The starting design was a 123-residue nanobody modelled against a DUF2922 domain-containing protein from Caldisericum. It laid CDR2 along one of the target's strands and the loop that follows, while CDR1 and CDR3 rested against a helix.

Target sequence: MANITTKVLRLVFKTENGKTYAMEFANPKDTITSQKVETLGNLIVAKNIVTTKNGDLVQFVDGGIVERTFTDLVP

Starting nanobody, numbered sequentially along the chain: QVQLQESGGGLVQAGSSLRLACAATGSFHEIFLAGWYRQAPGKQRGMVAIITDEGMTNYADSVKGRFTISRDNAKNTVYLQMNSLKPEDTATYYCHADVTLSPREPDRYYSYWGQGTQVTVSS

Structure prediction before any mutation:
């Protein structure tokens, strides 16, 4: 049995009512740069077409890679 | 400039599949971010799926597991595979892309929308 590792790019935004909202993107490449992450986050805010229960996204706050590993203990 | 041409919409029965295509033509360097959005009568236009130049994807919760976005960089085309269609998927589907026009301006993005293609799912 194989262990399973997944990676996502997690972007964090501020909403209109001051809460945070996270988006996760599958399949980030190992070569991704902070400049590309900032560009993506800022474009998502500028598009103003993502609506959350706390209003629209008003600011890109942060971005990073989240890696999750499932270690199979029952092979 | 840049034109986005959608195709693949139609009338289908619930449980069927459709594949939408969005071909980008004109004078541009790179598609950085592209996606599919939909609008039903009386509703706001909403994100369905987006994909980046490096293949990262994000989906609306209502379509996860049923829809798959992909791109073919050689053809400058973005696809949406829609499986297990439901009547609530009925909408006009729009392609949107943010592109760069020149490698000399790698941080300058220009947005374009397609004209839309109708998807109607009957019960």
């Amino acid at each position: 049995m194989a262990n399973i590792t997944t990676k996502v790019l997690r972007l964090v935004f501020k909403t209109e009512n001051g809460k945070t909202y996270a988006m996760e993107f599958a399949n980030p490449k190992d070569t991704i740069t902070s400049q590309k992450v900032e560009t993506l986050g800022n474009l998502i805010v500028a598009k103003n077409i993502v609506t959350t229960k706390n209003g629209d996204l008003v600011q890109f706050v942060d971005g990073g890679i989240v890696e999750r590993t499932f270690t199979d203990l029952v092979p | 400039q840049v034109q986005l041409q959608e195709s693949g919409g139609g009338l289908v029965q619930a449980g069927s599949s459709l594949r939408l295509a969005c071909a980008a033509t004109g004078s541009f360097h790179e598609i950085f971010l592209a996606g599919w959005y939909r609008q039903a009568p009386g509703k706001q236009r909403g994100m369905v799926a987006i994909i980046t130049d490096e293949g990262m994807t994000n989906y609306a919760d209502s379509v996860k597991g049923r829809f798959t976005i992909s791109r073919d960089n050689a053809k400058n085309t973005v696809y949406l595979q829609m499986n297990s269609l439901k009547p609530e998927d009925t909408a006009t589907y729009y392609c949107h892309a943010d592109v760069t026009l020149s490698p000399r301006e790698p941080d300058r993005y220009y947005s374009y929308w397609g004209q839309g293609t109708q998807v109607t799912v009957s019960s």

In CDR2, Ile50, Met56 and Asn58 gathered around the target's Phe25, and Asp53 and Glu54 formed salt bridges with its Lys36. The binder's Phe32, Leu33, Thr52 and Tyr109 covered a helical patch made of Thr39, Leu40 and Leu43, and its Asp98 paired with the target's Lys47.

All structures and outcomes here were computed, with a prediction deciding each verdict and no experiment behind it. Each mutant was compared with the parent, the best design up to that point.

D107H, in CDR3, was predicted to be neutral. Histidine hydrogen-bonded to the target's Gln35 as aspartate had, which suggested that this contact did not need a negative charge. The parent stayed as it was.

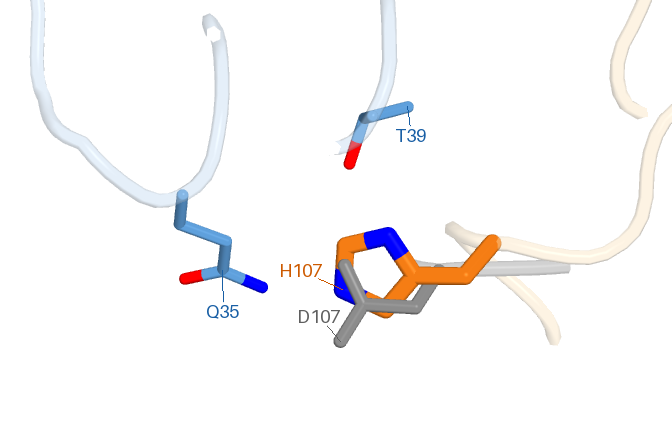
D107H near the target's Gln35 and Thr39, with the old side chain in gray, the new one in orange and target residues in blue. Here and below, any dashes link polar atoms that lie close in one sampled model; a bond that most other predictions lack is treated as absent in the text.

The F32V, E54Y mutant was a poorer predicted binder. Phe32 had spanned the target's Thr39, Leu40 and Leu43, whereas the smaller valine only grazed the helix. Tyr54 lay against the target's Lys29, Ile32 and Lys36 but gave up the salt bridge. Either change could have been responsible.

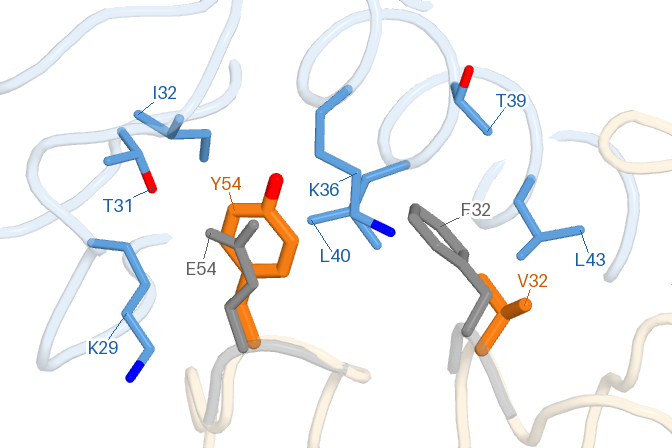
F32V and E54Y beside the target's Lys29, Ile32, Lys36, Thr39, Leu40 and Leu43.

With F32T and T52W, predicted binding was reduced. Thr32 made no lasting contact, although Trp52 extended from the target's Leu40 to Leu43. The binder's Glu54 also switched its salt bridge from Lys36 to Lys29. The added tryptophan apparently could not stand in for the missing phenylalanine.

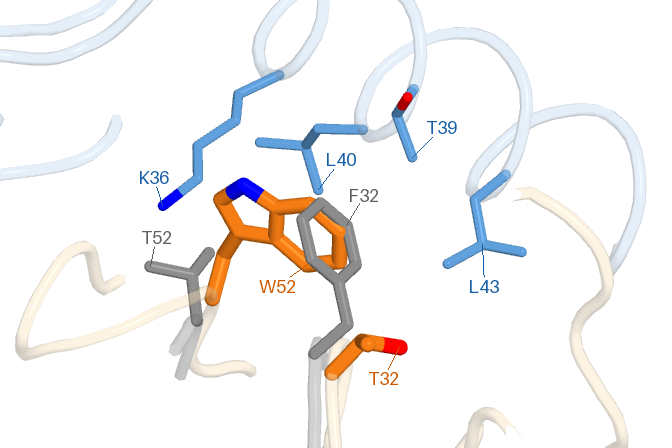
F32T and T52W with the target's Lys36, Thr39, Leu40 and Leu43.

D53G left predicted binding essentially unchanged, and was not kept. Glycine abolished this position's salt bridge to the target's Lys36. That bridge seemed dispensable, perhaps because the neighboring Glu54 paired with the same lysine.

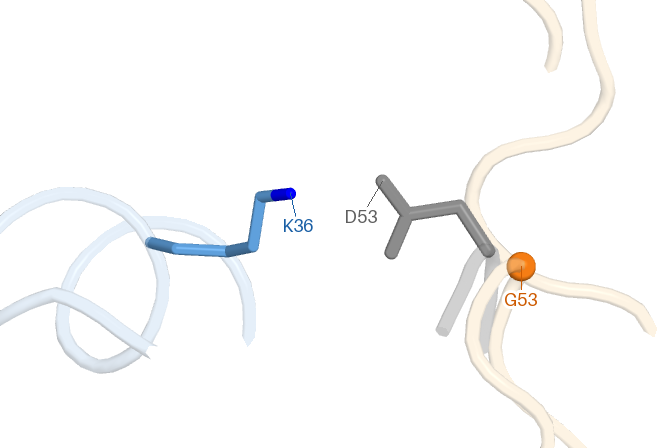
D53G next to the target's Lys36.

Together, E30S and T57F were computed to be favorable, and this mutant became the parent. Position 30 in CDR1 had no persistent contact before or after. Phe57 kept the backbone hydrogen bond to the target's Ala26 and added packing against Ala26 and Asn27, while the binder's Gly55 gained a backbone hydrogen bond to Asn27. The ring covering the end of the strand was the likelier contributor, though it was not tested alone.

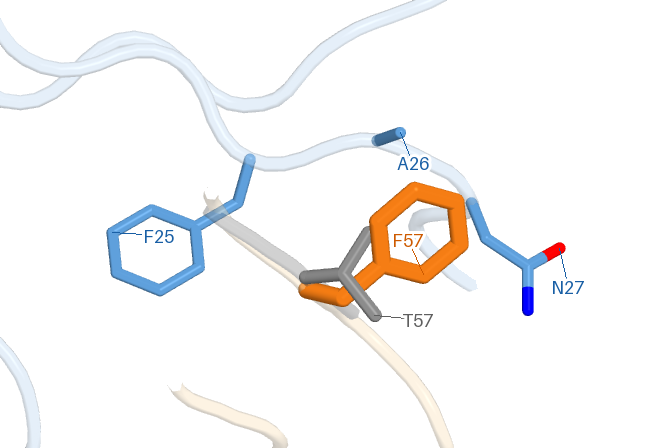
T57F beside the target's Phe25, Ala26 and Asn27.

The pair D53W and G55T was predicted to be deleterious. Trp53 leaned on the target's Lys36 in place of a salt bridge, and Thr55 retained the backbone bond to Asn27. The binder's Glu54 lost its bridge too, leaving Lys36 without an acidic partner. Added bulk may have disturbed this part of CDR2.

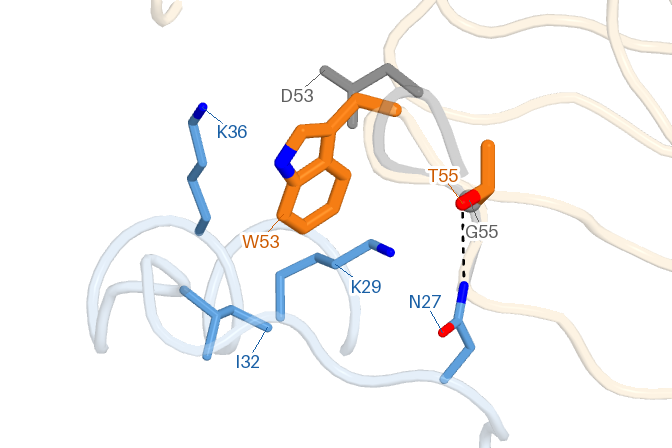
D53W and G55T among the target's Asn27, Lys29, Ile32 and Lys36.

T52K was computed to be strongly unfavorable. Threonine had sat against the target's Leu40, but with lysine the complex could not be modelled reliably. A long, positive side chain would plausibly fit badly beside a leucine and close to the target's own Lys36.

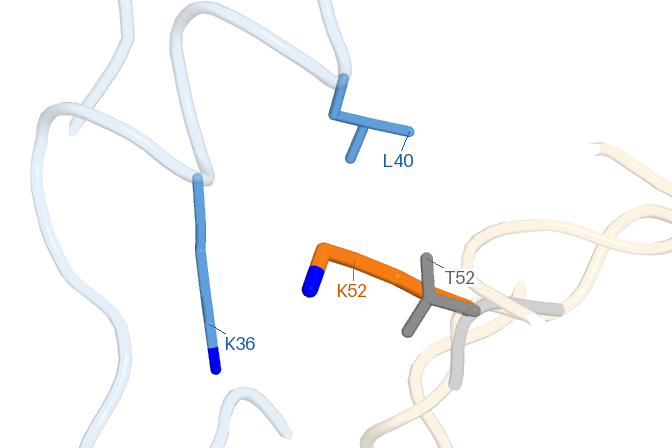
T52K near the target's Lys36 and Leu40.

Predicted binding fell with F32H and F57P. The more polar His32 failed to hold the helical patch that phenylalanine had covered. Pro57 kept a backbone bond and packing with the target's Ala26 but no longer reached Asn27. The binder's Gly55 also lost its bond to Asn27, and Asp53 its salt bridge, so the damage was spread across the interface.

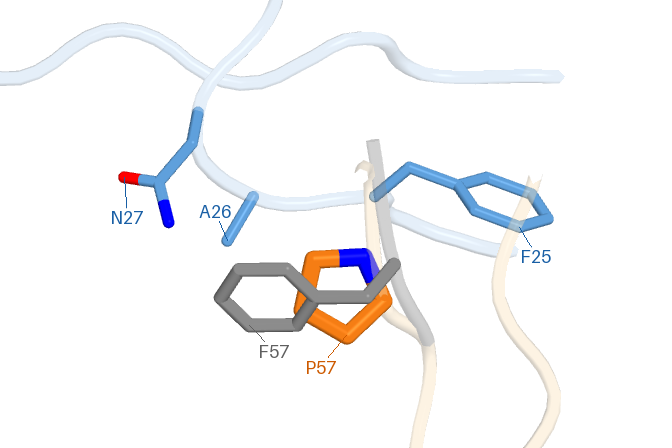
F57P alongside the target's Phe25, Ala26 and Asn27.

E54D gave a better predicted binder and was carried forward. Like glutamate, aspartate touched the target's Lys29 and formed a salt bridge with Lys36, so the contacts did not explain the gain. One possibility is that the shorter side chain held the charge in place with less flexibility.

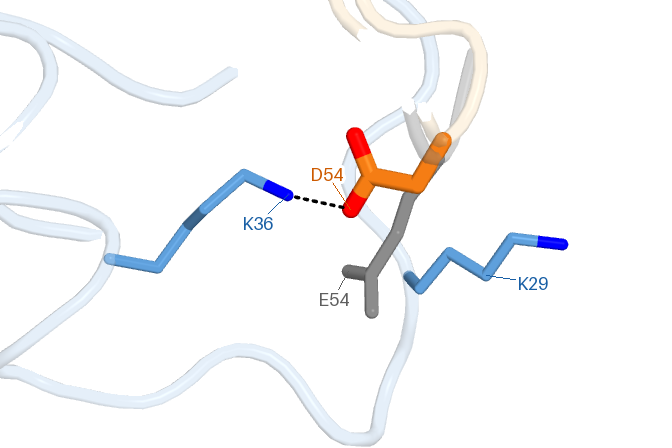
E54D with the target's Lys29 and Lys36.

Combining L33W with H96L was predicted to be neutral. Trp33 left the target's Leu40 for Leu43, Lys47 and Ile49, and Leu96 reached Lys47 and Ile49 where histidine had been making no stable contact. The binder's framework Met47 also gained packing and a backbone hydrogen bond with Ile49. These extra contacts brought no net advantage, and the parent was retained.

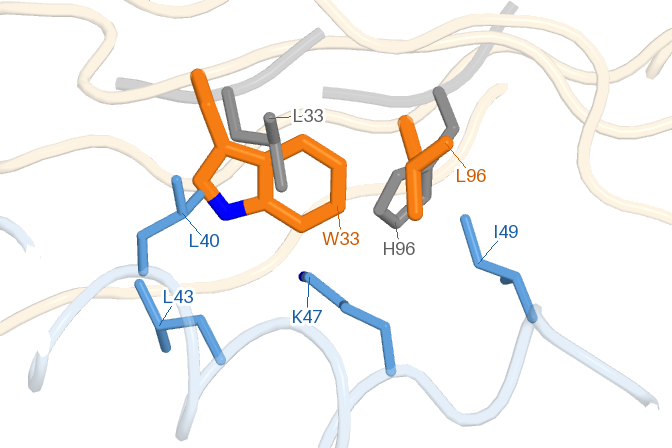
L33W and H96L facing the target's Leu40, Leu43, Lys47 and Ile49.

The mutant carrying F32L and F57L was computed to be unfavorable. Leu32 touched only the target's Leu43, where phenylalanine had stretched back to Lys36. Leu57 preserved the backbone bond to Ala26 but not the packing, and the binder's Gly55 lost its bond to Asn27. Hydrophobicity alone seemed insufficient at one or both of these aromatic positions.

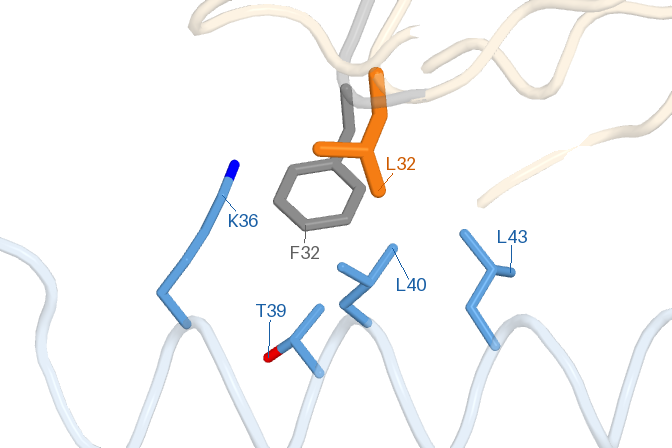
F32L against the target's Lys36, Thr39, Leu40 and Leu43.

T52L with G55H made a much poorer predicted binder. Although larger than threonine, Leu52 only brushed the target's Leu40. His55 lay against Asn27 and Lys29 and hydrogen-bonded to the Asn27 backbone. Leucine's shape may have fitted badly, or the loop may have needed glycine's flexibility; the pair could not separate these explanations.

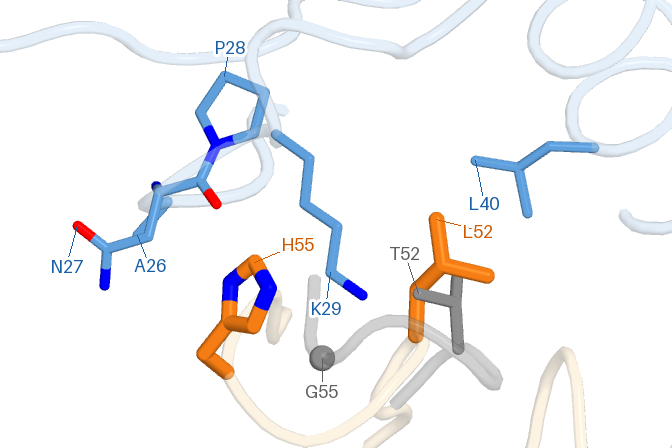
T52L and G55H near the target's Asn27, Lys29 and Leu40.

D54Y sharply reduced predicted binding. Tyrosine again met the target's Lys29, Ile32 and Lys36, at the cost of the salt bridge. Made alone this time, the mutation indicated that the site between these lysines preferred a compact acid to a large, uncharged ring.

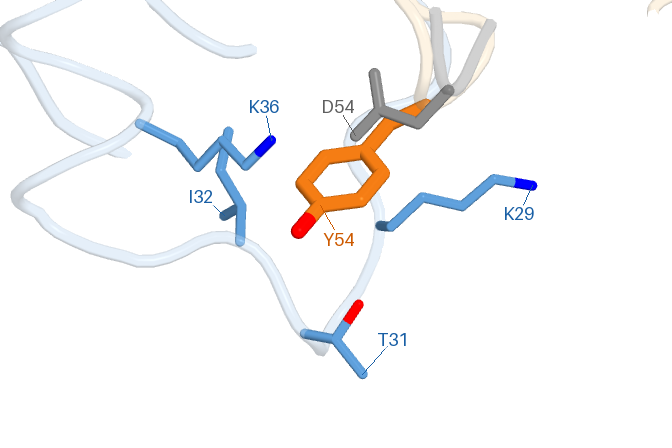
D54Y among the target's Lys29, Ile32 and Lys36.

M56I was predicted to be deleterious. Methionine had reached into a hydrophobic cluster formed by the target's Leu9, Phe25, Pro28 and Ile32, while isoleucine kept only Phe25 and Pro28. The shorter, branched side chain probably could not extend far enough to fill it.

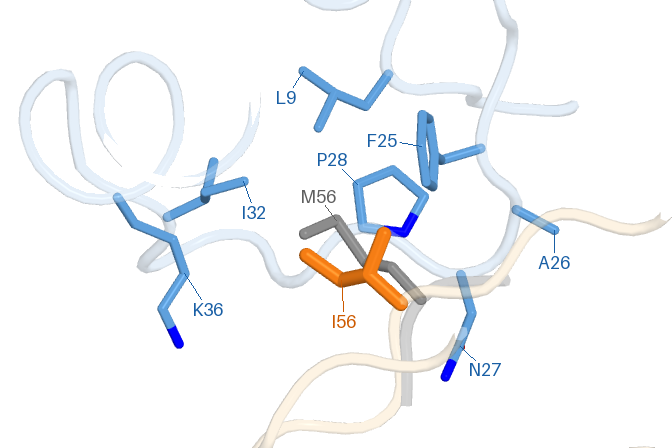
M56I at the target's Leu9, Phe25, Pro28 and Ile32.

With D98I and D107H, predicted binding was improved, and both mutations entered the parent. By this stage Asp98 was resting against the target's Leu43 without its original salt bridge. Ile98 instead contacted Lys47 and Ile49, and the binder's Tyr109 gained a backbone hydrogen bond to Lys47. Position 107 only skimmed Gln35 either way. Since D107H alone had been neutral in an earlier parent, the gain probably came from putting a nonpolar side chain in largely nonpolar surroundings.

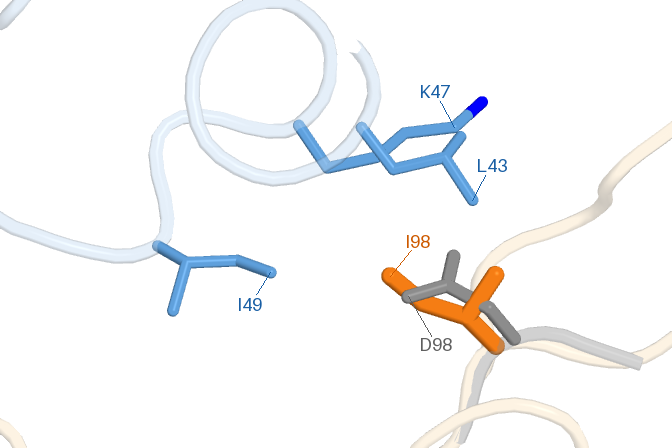
D98I beside the target's Leu43, Lys47 and Ile49.

L33S plus T52I left predicted binding about the same, and neither was adopted. Ser33 lost leucine's contact with the target's Leu40, while Ile52 kept its own and added Phe25. The binder's Asp54 still touched Lys36 but no longer formed the salt bridge. Gains and losses may have cancelled, and isoleucine, branched near the backbone like threonine, appeared to be tolerated.

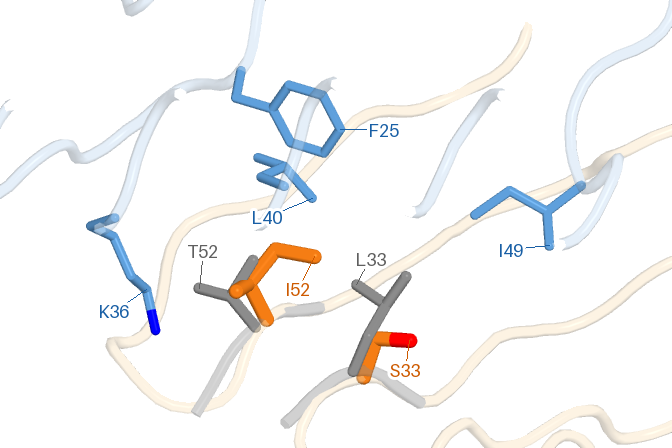
L33S and T52I with the target's Phe25, Lys36, Leu40 and Ile49.

The best design overall carried E30S, E54D, T57F, D98I and D107H. It was a far better predicted binder than the starting nanobody, with a confidently modelled interface.

Final sequence: QVQLQESGGGLVQAGSSLRLACAATGSFHSIFLAGWYRQAPGKQRGMVAIITDDGMFNYADSVKGRFTISRDNAKNTVYLQMNSLKPEDTATYYCHAIVTLSPREPHRYYSYWGQGTQVTVSS

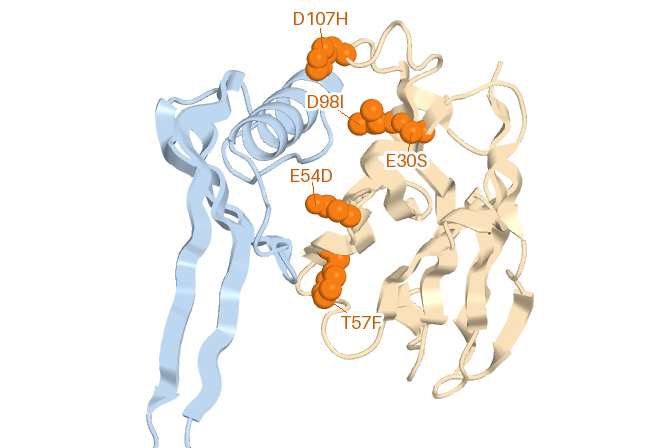
The whole final complex, with the target in pale blue, the binder in pale orange and the side chains that differ from the start as orange spheres.

For this target, the predictions favored a CDR2 fitted closely to the strand and loop. That meant a long, flexible Met56 in the hydrophobic cluster, a short acidic Asp54 between the target's Lys29 and Lys36, and probably an aromatic Phe57 over Ala26 and Asn27. The binder's Ile50 and Asn58 also lined the strand but were never varied. On the helix side, the predictions favored Phe32 across Thr39, Leu40 and Leu43, although every replacement for it came with a second mutation. They also favored a nonpolar residue at binder position 98, facing the target's Lys47 and Ile49.

Binder position 52 appeared to suit threonine or isoleucine, and position 55 fared best as glycine, while positions 33, 53 and 107 allowed some variation. The clearest things to avoid were lysine at 52, tyrosine at 54 and isoleucine at 56. Larger side chains and additional contacts did not by themselves improve predicted binding.